User: The target is a Rhodobacterales fumarate reductase/succinate dehydrogenase flavoprotein-like C-terminal domain-containing protein.

Target sequence: MLADLRNTMTNNVGVVRSASGLKQALRDIAKLETANRACQSFVNMTATATLIATAALLREESRGGHFRKDFPKTDNTQAHRSRLTLDQAMTVRAKIIENGP

Starting minibinder: MAEIERFRDKWTLIVRYDKHASPEAQAAAINRLLELVGDEPEVRSGRLTVEMFDNGFEITREREN

Backbone model:
């Protein structure tokens, strides 16, 4: 397992979630993916990581195991499960990269 | 914990947290799920989705028709 991807997911997605941290995770994931695009195993991992980080970014509330420190309250308008496709996640990631920090 | 369920032309990876799971336990579960995905065939050629729920999420891959 590549340590850089693991650290990015731990630091920005698994332990503390915020818009700035999740956006940074998406930028870092894309960088690692481009550097290793010939490795199918790694690209499987970055595609999945992109899905997870984007879903967490778009869910602007805290509920159960999903804690957004910038949105610490439960938002009842988001009581439904959220669903996201890889294509949607990649579109969001591309916009974040295009817009920069 | 992370598990793979297979049915016909799709598979699902599920992470469920104990309601008291620490942030560190959640991070470990995510990274274990990534290891499992790394062992699968190319996932980007299919329809890959995530569904988030209260105490976990699941990743599903379906073969595109």
């Amino acid at each position: 397992m590549l340590a850089d991807l693991r650290n990015t997911m731990t630091n920005n997605v698994g332990v503390v979630r915020s818009a700035s941290g999740l956006k940074q995770a998406l930028r870092d994931i894309a960088k690692l993916e481009t550097a290793n695009r010939a490795c199918q195993s790694f690209v499987n991992m970055t595609a999945t990581a992109t899905l997870i980080a984007t879903a967490a970014l778009l869910r602007e509330e805290s509920r159960g195991g999903h804690f957004r420190k910038d949105f610490p309250k439960t938002d009842n308008t988001q009581a439904h499960r959220s669903r996201l496709t890889l294509d949607q996640a990649m579109t969001v990631r591309a916009k974040i990269i295009e817009n920069g920090p | 914990m992370a598990e793979i369920e297979r049915f016909r032309d799709k598979w699902t990876l599920i992470v469920r947290y104990d309601k008291h799971a620490s942030p560190e336990a959640q991070a470990a579960a995510i990274n274990r799920l990534l290891e499992l995905v790394g062992d699968e065939p190319e996932v980007r050629s299919g329809r890959l989705t995530v569904e988030m729920f209260d105490n976990g999420f699941e990743i599903t891959r379906e073969r595109e028709n």

Expert: Every structure here, and every effect of a sequence change, is inferred from computer predictions rather than measured.

User: The binder's Glu51 forms a salt bridge with target Arg81, and its Phe57 rests on target Ile52. Does the E51F, F57W mutant gain or lose predicted affinity?

Expert: It loses predicted affinity. Phe51 lies against target Arg81 and Arg83, and Trp57 against Arg17 and Ile52. The binder's helix loses backbone hydrogen bonds to target Ser41 and Asn44, which may outweigh the new packing.

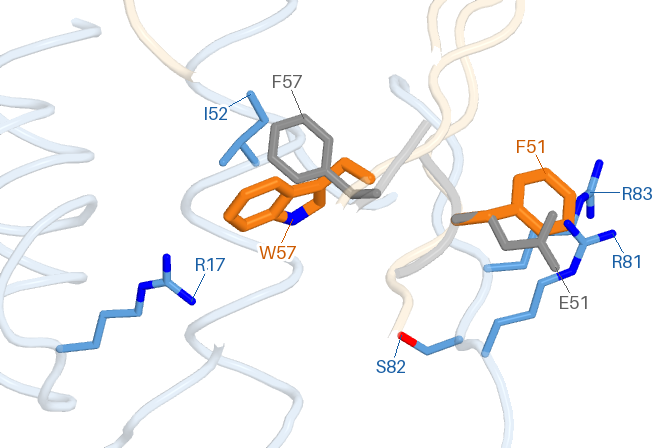
E51F and F57W near target Arg17, Ile52, Arg81 and Arg83, with old side chains gray, new ones orange and target residues blue. Here and below, any dashes link polar atoms that lie close in one sampled model; only those that persist from model to model count as bonds in the text.

User: Do L34I, R44L, T49S and E51F make modelled binding less effective? Leu34 touches target Met45, Thr48 and Ala49, Thr49 meets target Thr85, and Arg44 and Glu51 pair with target Glu33 and Arg81.

Expert: No, more effective in the model, making this the best design so far. Ile34 additionally reaches target Met9 and Ile52, Ser49 meets Arg83, and Phe51 spans Arg81 to Arg83, while Leu44 makes little contact. Fuller hydrophobic packing may help, though no swap is isolated.

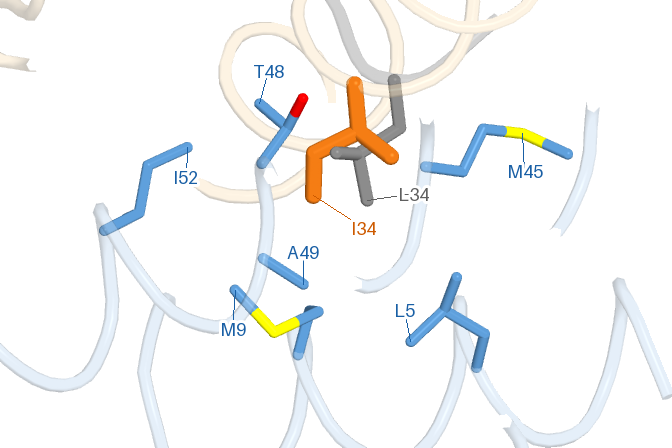
L34I among target Met9, Met45, Thr48, Ala49 and Ile52.

User: Suppose L36A and E64R are added, at positions without steady target contact. Is the binder predicted to be poorer?

Expert: No, it is predicted to be better, and both swaps carry forward. Neither new residue engages the target, so contacts don't explain the gain.

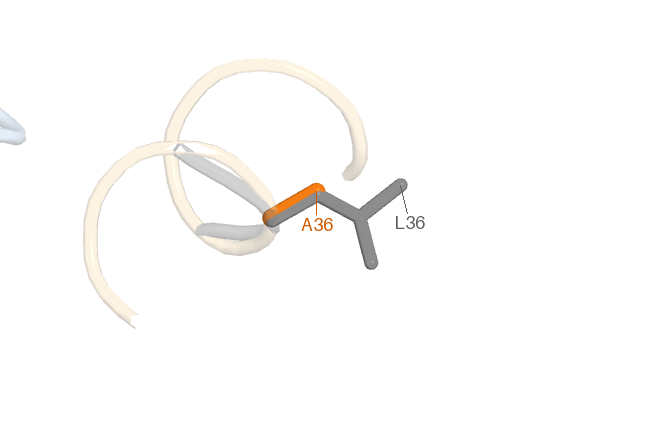
L36A, with no target residue close enough to draw.

User: Binder Ser49 hydrogen-bonds to target Arg83, which Phe51 also touches. How do S49R and F51E affect the computed favourability of binding?

Expert: It goes down. Glu51 forms salt bridges with target Arg81 and Arg83, but Arg49 puts a positive charge beside the latter. Repulsion and reduced packing may outweigh the bridges.

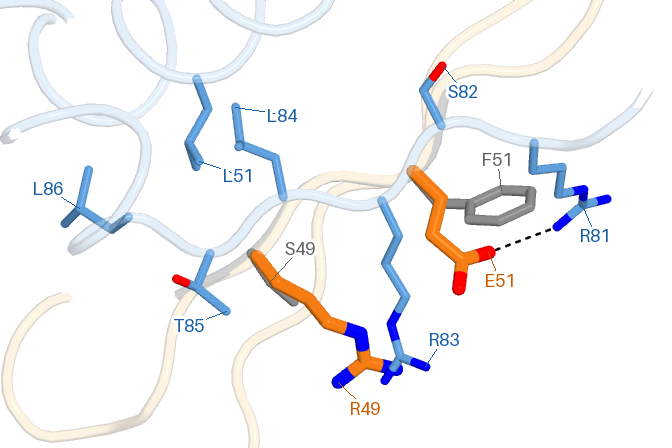
S49R and F51E beside target Arg81, Arg83 and Thr85.

User: Should I expect L33N, I34K, E40A and L44I to leave binding intact? Binder Leu33 and Leu44 only graze the target, Ile34 fills a hydrophobic patch, and Glu40's backbone bonds to target Asn44.

Expert: Expect a large change for the worse. No reliable pose emerges, so new contacts are unknown. Burying lysine's charge in that patch is one plausible cause.

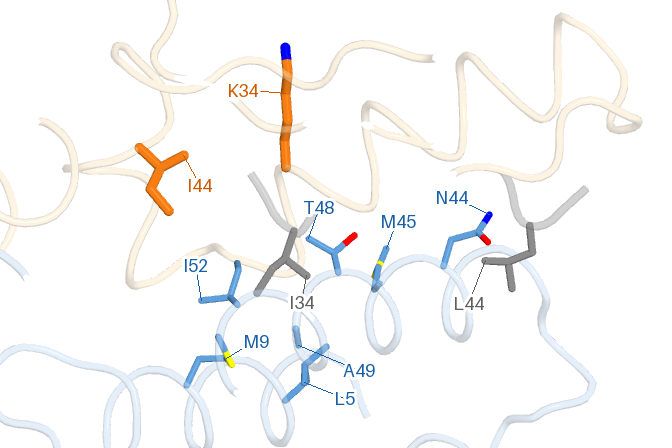
I34K and L44I with target Met9, Asn44, Met45 and Ile52.

User: Classify the predicted effect of F53E and D54Y on binding. Phe53 skims target Arg59 and Arg81, while Asp54 forms salt bridges with both.

Expert: Greatly decreased. Glu53 pairs with target Arg81, and Tyr54 reaches target Ala79, but apparently neither compensates for removing the well-placed aspartate.

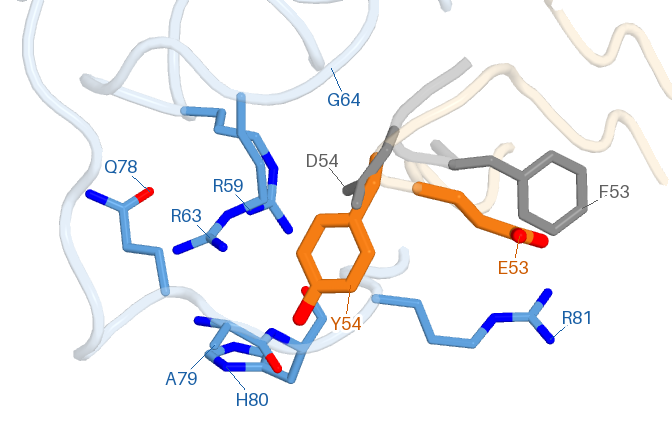
F53E and D54Y near target Arg59, Arg63, Ala79 and Arg81.

User: Binder Phe57 touches target Ile52, and Thr60 hydrogen-bonds to target Arg83. Does the F57M, T60D mutant gain or lose modelled affinity?

Expert: It loses a great deal in the model. Neither replacement holds a steady contact, suggesting that this strand gives up useful anchors.

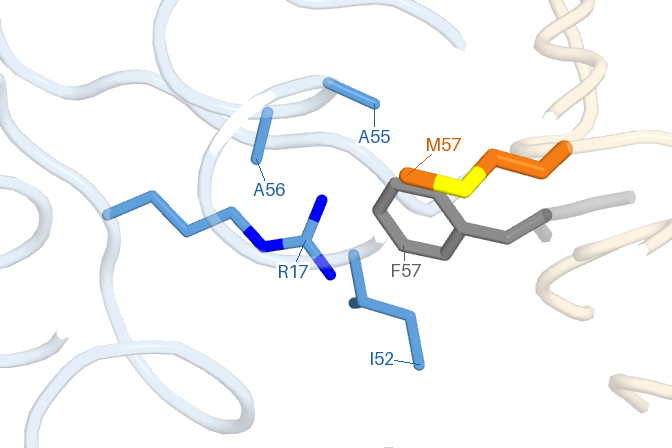
F57M near target Ile52 and Ala55, with the old binder laid onto the new pose.

User: Do I4L, L44R, F51E and M52Q make predicted binding less effective? Binder Ile4 and Leu44 make little or no contact, Phe51 covers target Arg81 to Arg83, and Met52 nestles among target Ala55, Ala56, Arg59 and His66.

Expert: Yes, far less effective. Arg44 gains packing and Glu51 pairs with target Arg83, but Gln52 keeps only target Ala55. A polar amide probably fills methionine's niche poorly.

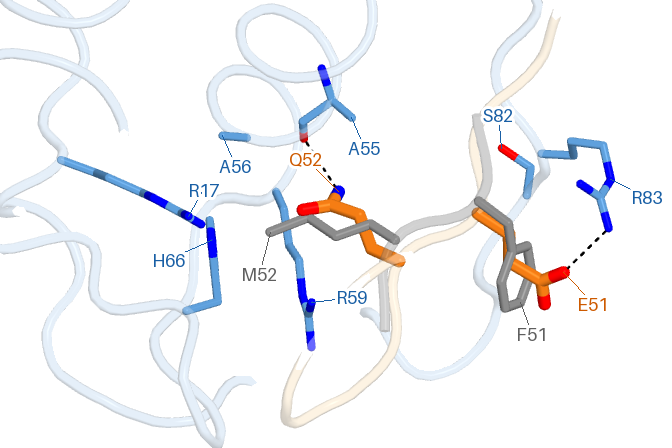
M52Q and F51E near target Ala55, Ala56, His66 and Arg83.

User: Suppose L44I and D54T replace the binder's lightly engaged leucine and its arginine-paired aspartate. Is predicted binding poorer?

Expert: Yes, much poorer. Ile44 remains peripheral, and Thr54 keeps the backbone bond to target Gly65 but forms no salt bridges. As with tyrosine, the missing negative charge is a likely cost.

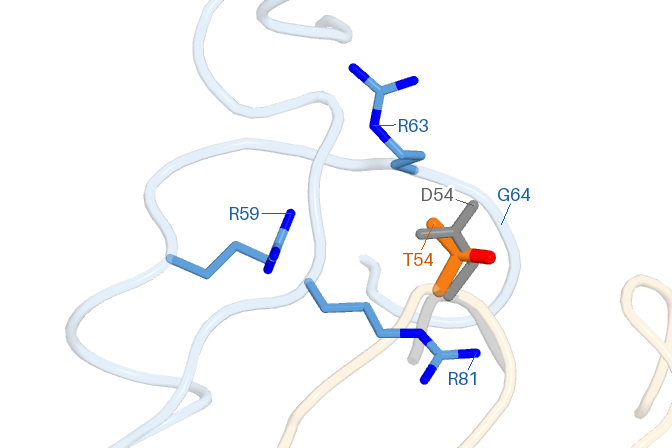
D54T near target Arg59, Arg63 and Arg81.

User: How do I30F, L33H, L48Y and F51W affect computed binding favourability? Ile30 and, faintly, Leu33 touch target Ile52, Leu48 meets target Leu51 and Leu86, and Phe51 lies along target Arg81 to Arg83.

Expert: It falls steeply. Phe30 reaches further across the target, but His33 makes little contact, Trp51 misses target Ser82, and Tyr48 loses the backbone bond to target Leu86. The bulkier rings may disturb strand pairing.

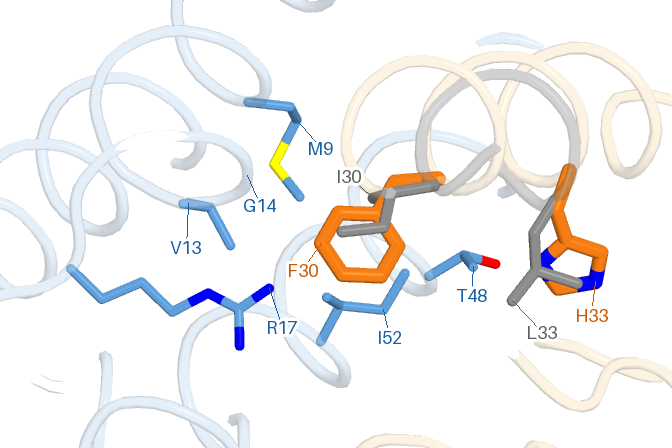
I30F and L33H near target Val13, Arg17, Thr48 and Ile52.

User: Binder Leu33 brushes target Ile52, and Ser49 bonds to target Arg83. Should I expect L33I and S49G to leave binding intact?

Expert: Expect it to become far worse. Ile33 sits much as leucine does, while Gly49 loses the hydrogen bond. Glycine's flexibility may also loosen the strand.

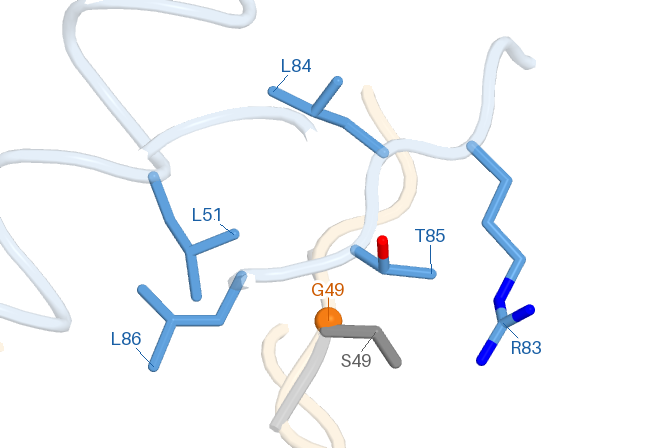
S49G beside target Arg83, Leu84 and Thr85.

User: Classify the modelled effect of I30V, L48I, S49L and E58R. Ile30 touches target Ile52, Leu48 pairs with target Leu86, and Ser49 bonds to target Arg83, which Glu58 grazes.

Expert: Modelled binding is sharply decreased. Val30 keeps its contact, but Ile48 loses target Leu86, Leu49 lacks serine's hydrogen bond, and Arg58 approaches target Arg81. Weaker pairing and repulsion could both contribute.

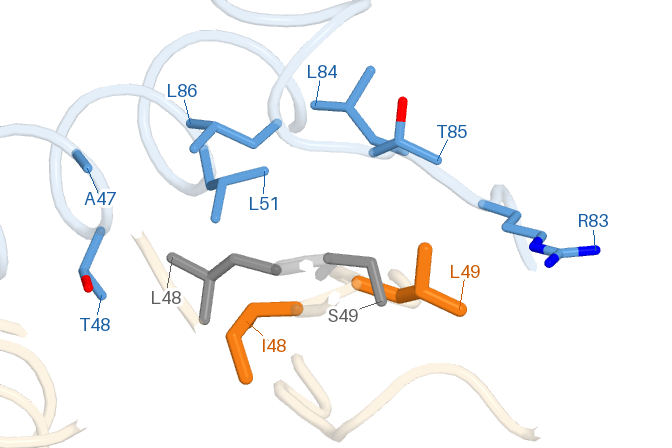
L48I and S49L near target Leu51, Arg83, Thr85 and Leu86.

User: Tyr17 skims target Arg17 and Gly65, and Met52 fills the niche by target Ala55 and Ala56. Does the Y17T, M52Y mutant gain or lose predicted affinity?

Expert: It is predicted to lose heavily. Thr17 has no steady contact, Tyr52 leaves both alanines, and the strand pairing shifts. The ring seems too bulky for the niche.

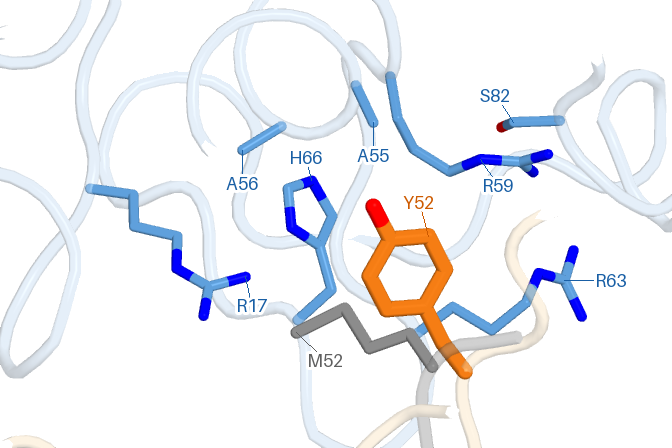
M52Y near target Ala55, Arg59 and His66, with the old binder laid onto the new pose.

User: Do S49M and E58Q make computed binding less effective? Both old residues sit by target Arg83, the serine hydrogen-bonding to it.

Expert: Yes, less effective. Met49 rests on target Thr85 instead, and Gln58 finds no steady partner. A small hydroxyl and a nearby acid may suit this basic edge better.

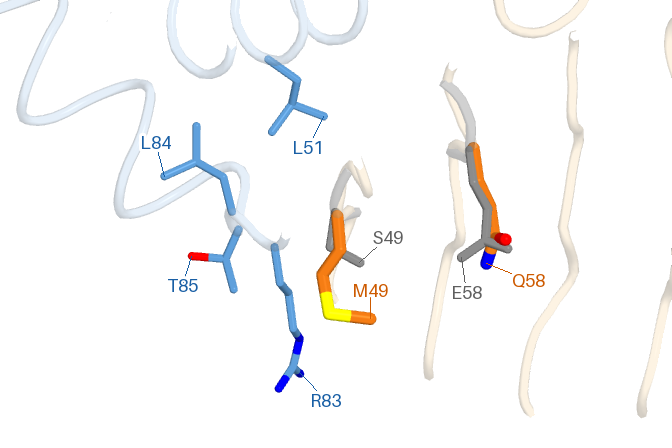
S49M and E58Q near target Arg83 and Thr85.

User: Suppose A27R, L33K, V37A and F51Y are present. Is predicted binding poorer? Ala27 touches target Thr10 and Gly14, Leu33 grazes target Ile52, Val37 meets target Thr48, and Phe51 spans target Arg81 to Arg83.

Expert: Yes, far poorer. Tyr51 hydrogen-bonds to target Arg83 and Ala37 keeps its contact, but Arg27 loses target Gly14 and Lys33 has no steady partner. Long, charged side chains may unseat the helix.

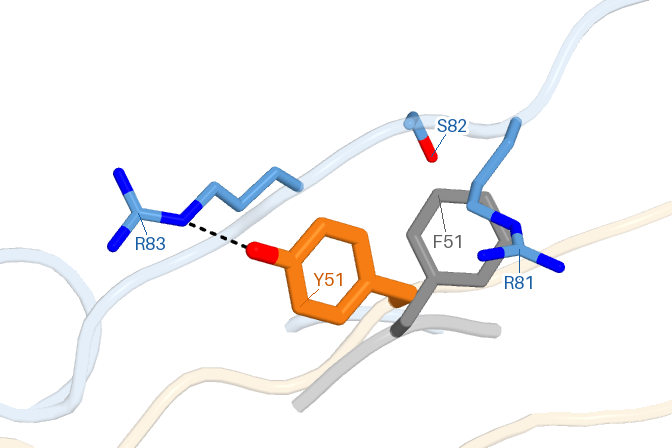
F51Y against target Arg81, Ser82 and Arg83.

User: Binder Ala2 has no steady contact, and Phe57 touches target Ile52. How do A2I and F57W affect computed binding favourability?

Expert: It goes up, making this the best design so far. Ile2 stays uninvolved, while Trp57 covers target Ile52 and Ala55. The broader ring plausibly helps, but F57W also appears in the unfavourable first mutant, so context or A2I may matter.

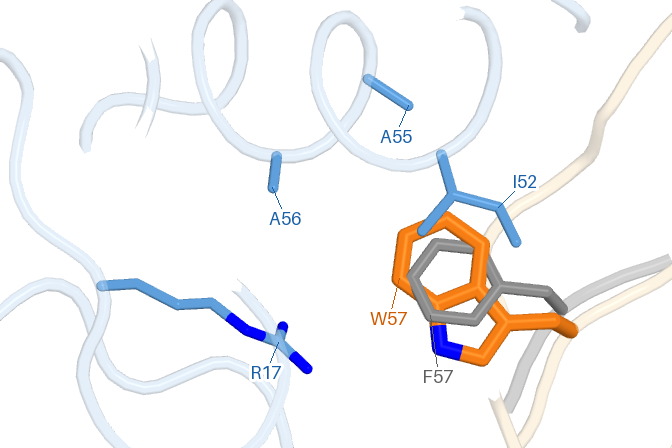
F57W near target Arg17, Ile52 and Ala55.

User: Glu35 touches target Leu2 and Met45 and pairs with target Arg6, while Val50 rests on target Leu51 and Leu84. Should I expect E35K and V50F to leave binding intact?

Expert: Expect a major change for the worse. Lys35 loses the salt bridge and most packing, and Phe50 keeps its backbone bond but extends toward target Ile52 and Ala55. Charge reversal, crowding or both may be responsible.

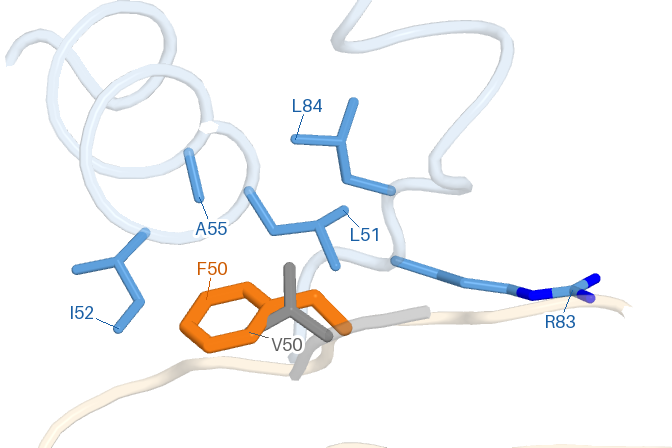
V50F among target Leu51, Ile52, Ala55 and Leu84.

User: Which design is best overall, and what does this target want?

Expert: The best carries A2I, L34I, L36A, R44L, T49S, E51F, F57W and E64R, and is predicted to bind far better than the start, with a confidently modelled interface.

Its sequence: MIEIERFRDKWTLIVRYDKHASPEAQAAAINRLIEAVGDEPEVLSGRLSVFMFDNGWEITRERRN

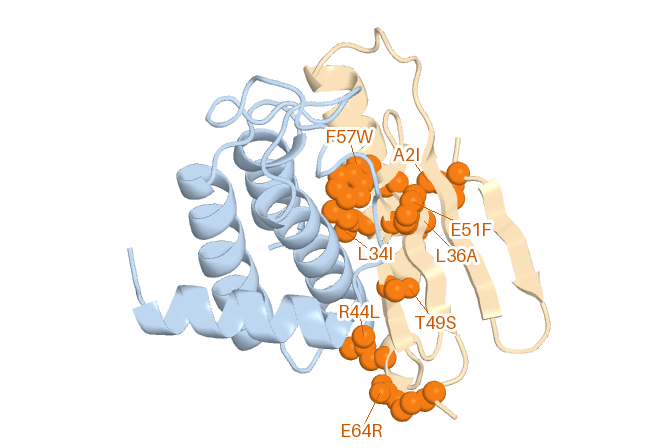
The final complex, with the target pale blue, the binder pale orange and changed side chains as orange spheres.

The predictions favour a helix and a paired strand around the target's hydrophobic Thr48, Leu51 and Ile52 surface, though grouped swaps leave individual preferences tentative. On the binder's helix, they favour small Ala27, aliphatic Ile30 and Ile34, and acidic Glu35 facing target Arg6.

On the binder's strand, they favour Leu48 and Val50 pairing with the target's backbone, small polar Ser49, Phe51 along the target's arginines, and flexible, nonpolar Met52. Beyond it, they favour acidic Asp54 near target Arg81, an aromatic ring at 57, and Thr60 bonding to target Arg83.

They disfavour positive charge on the helix's contact face or beside the target's arginines, bulky rings at binder positions 48, 50 and 52, and losing the acid at 54.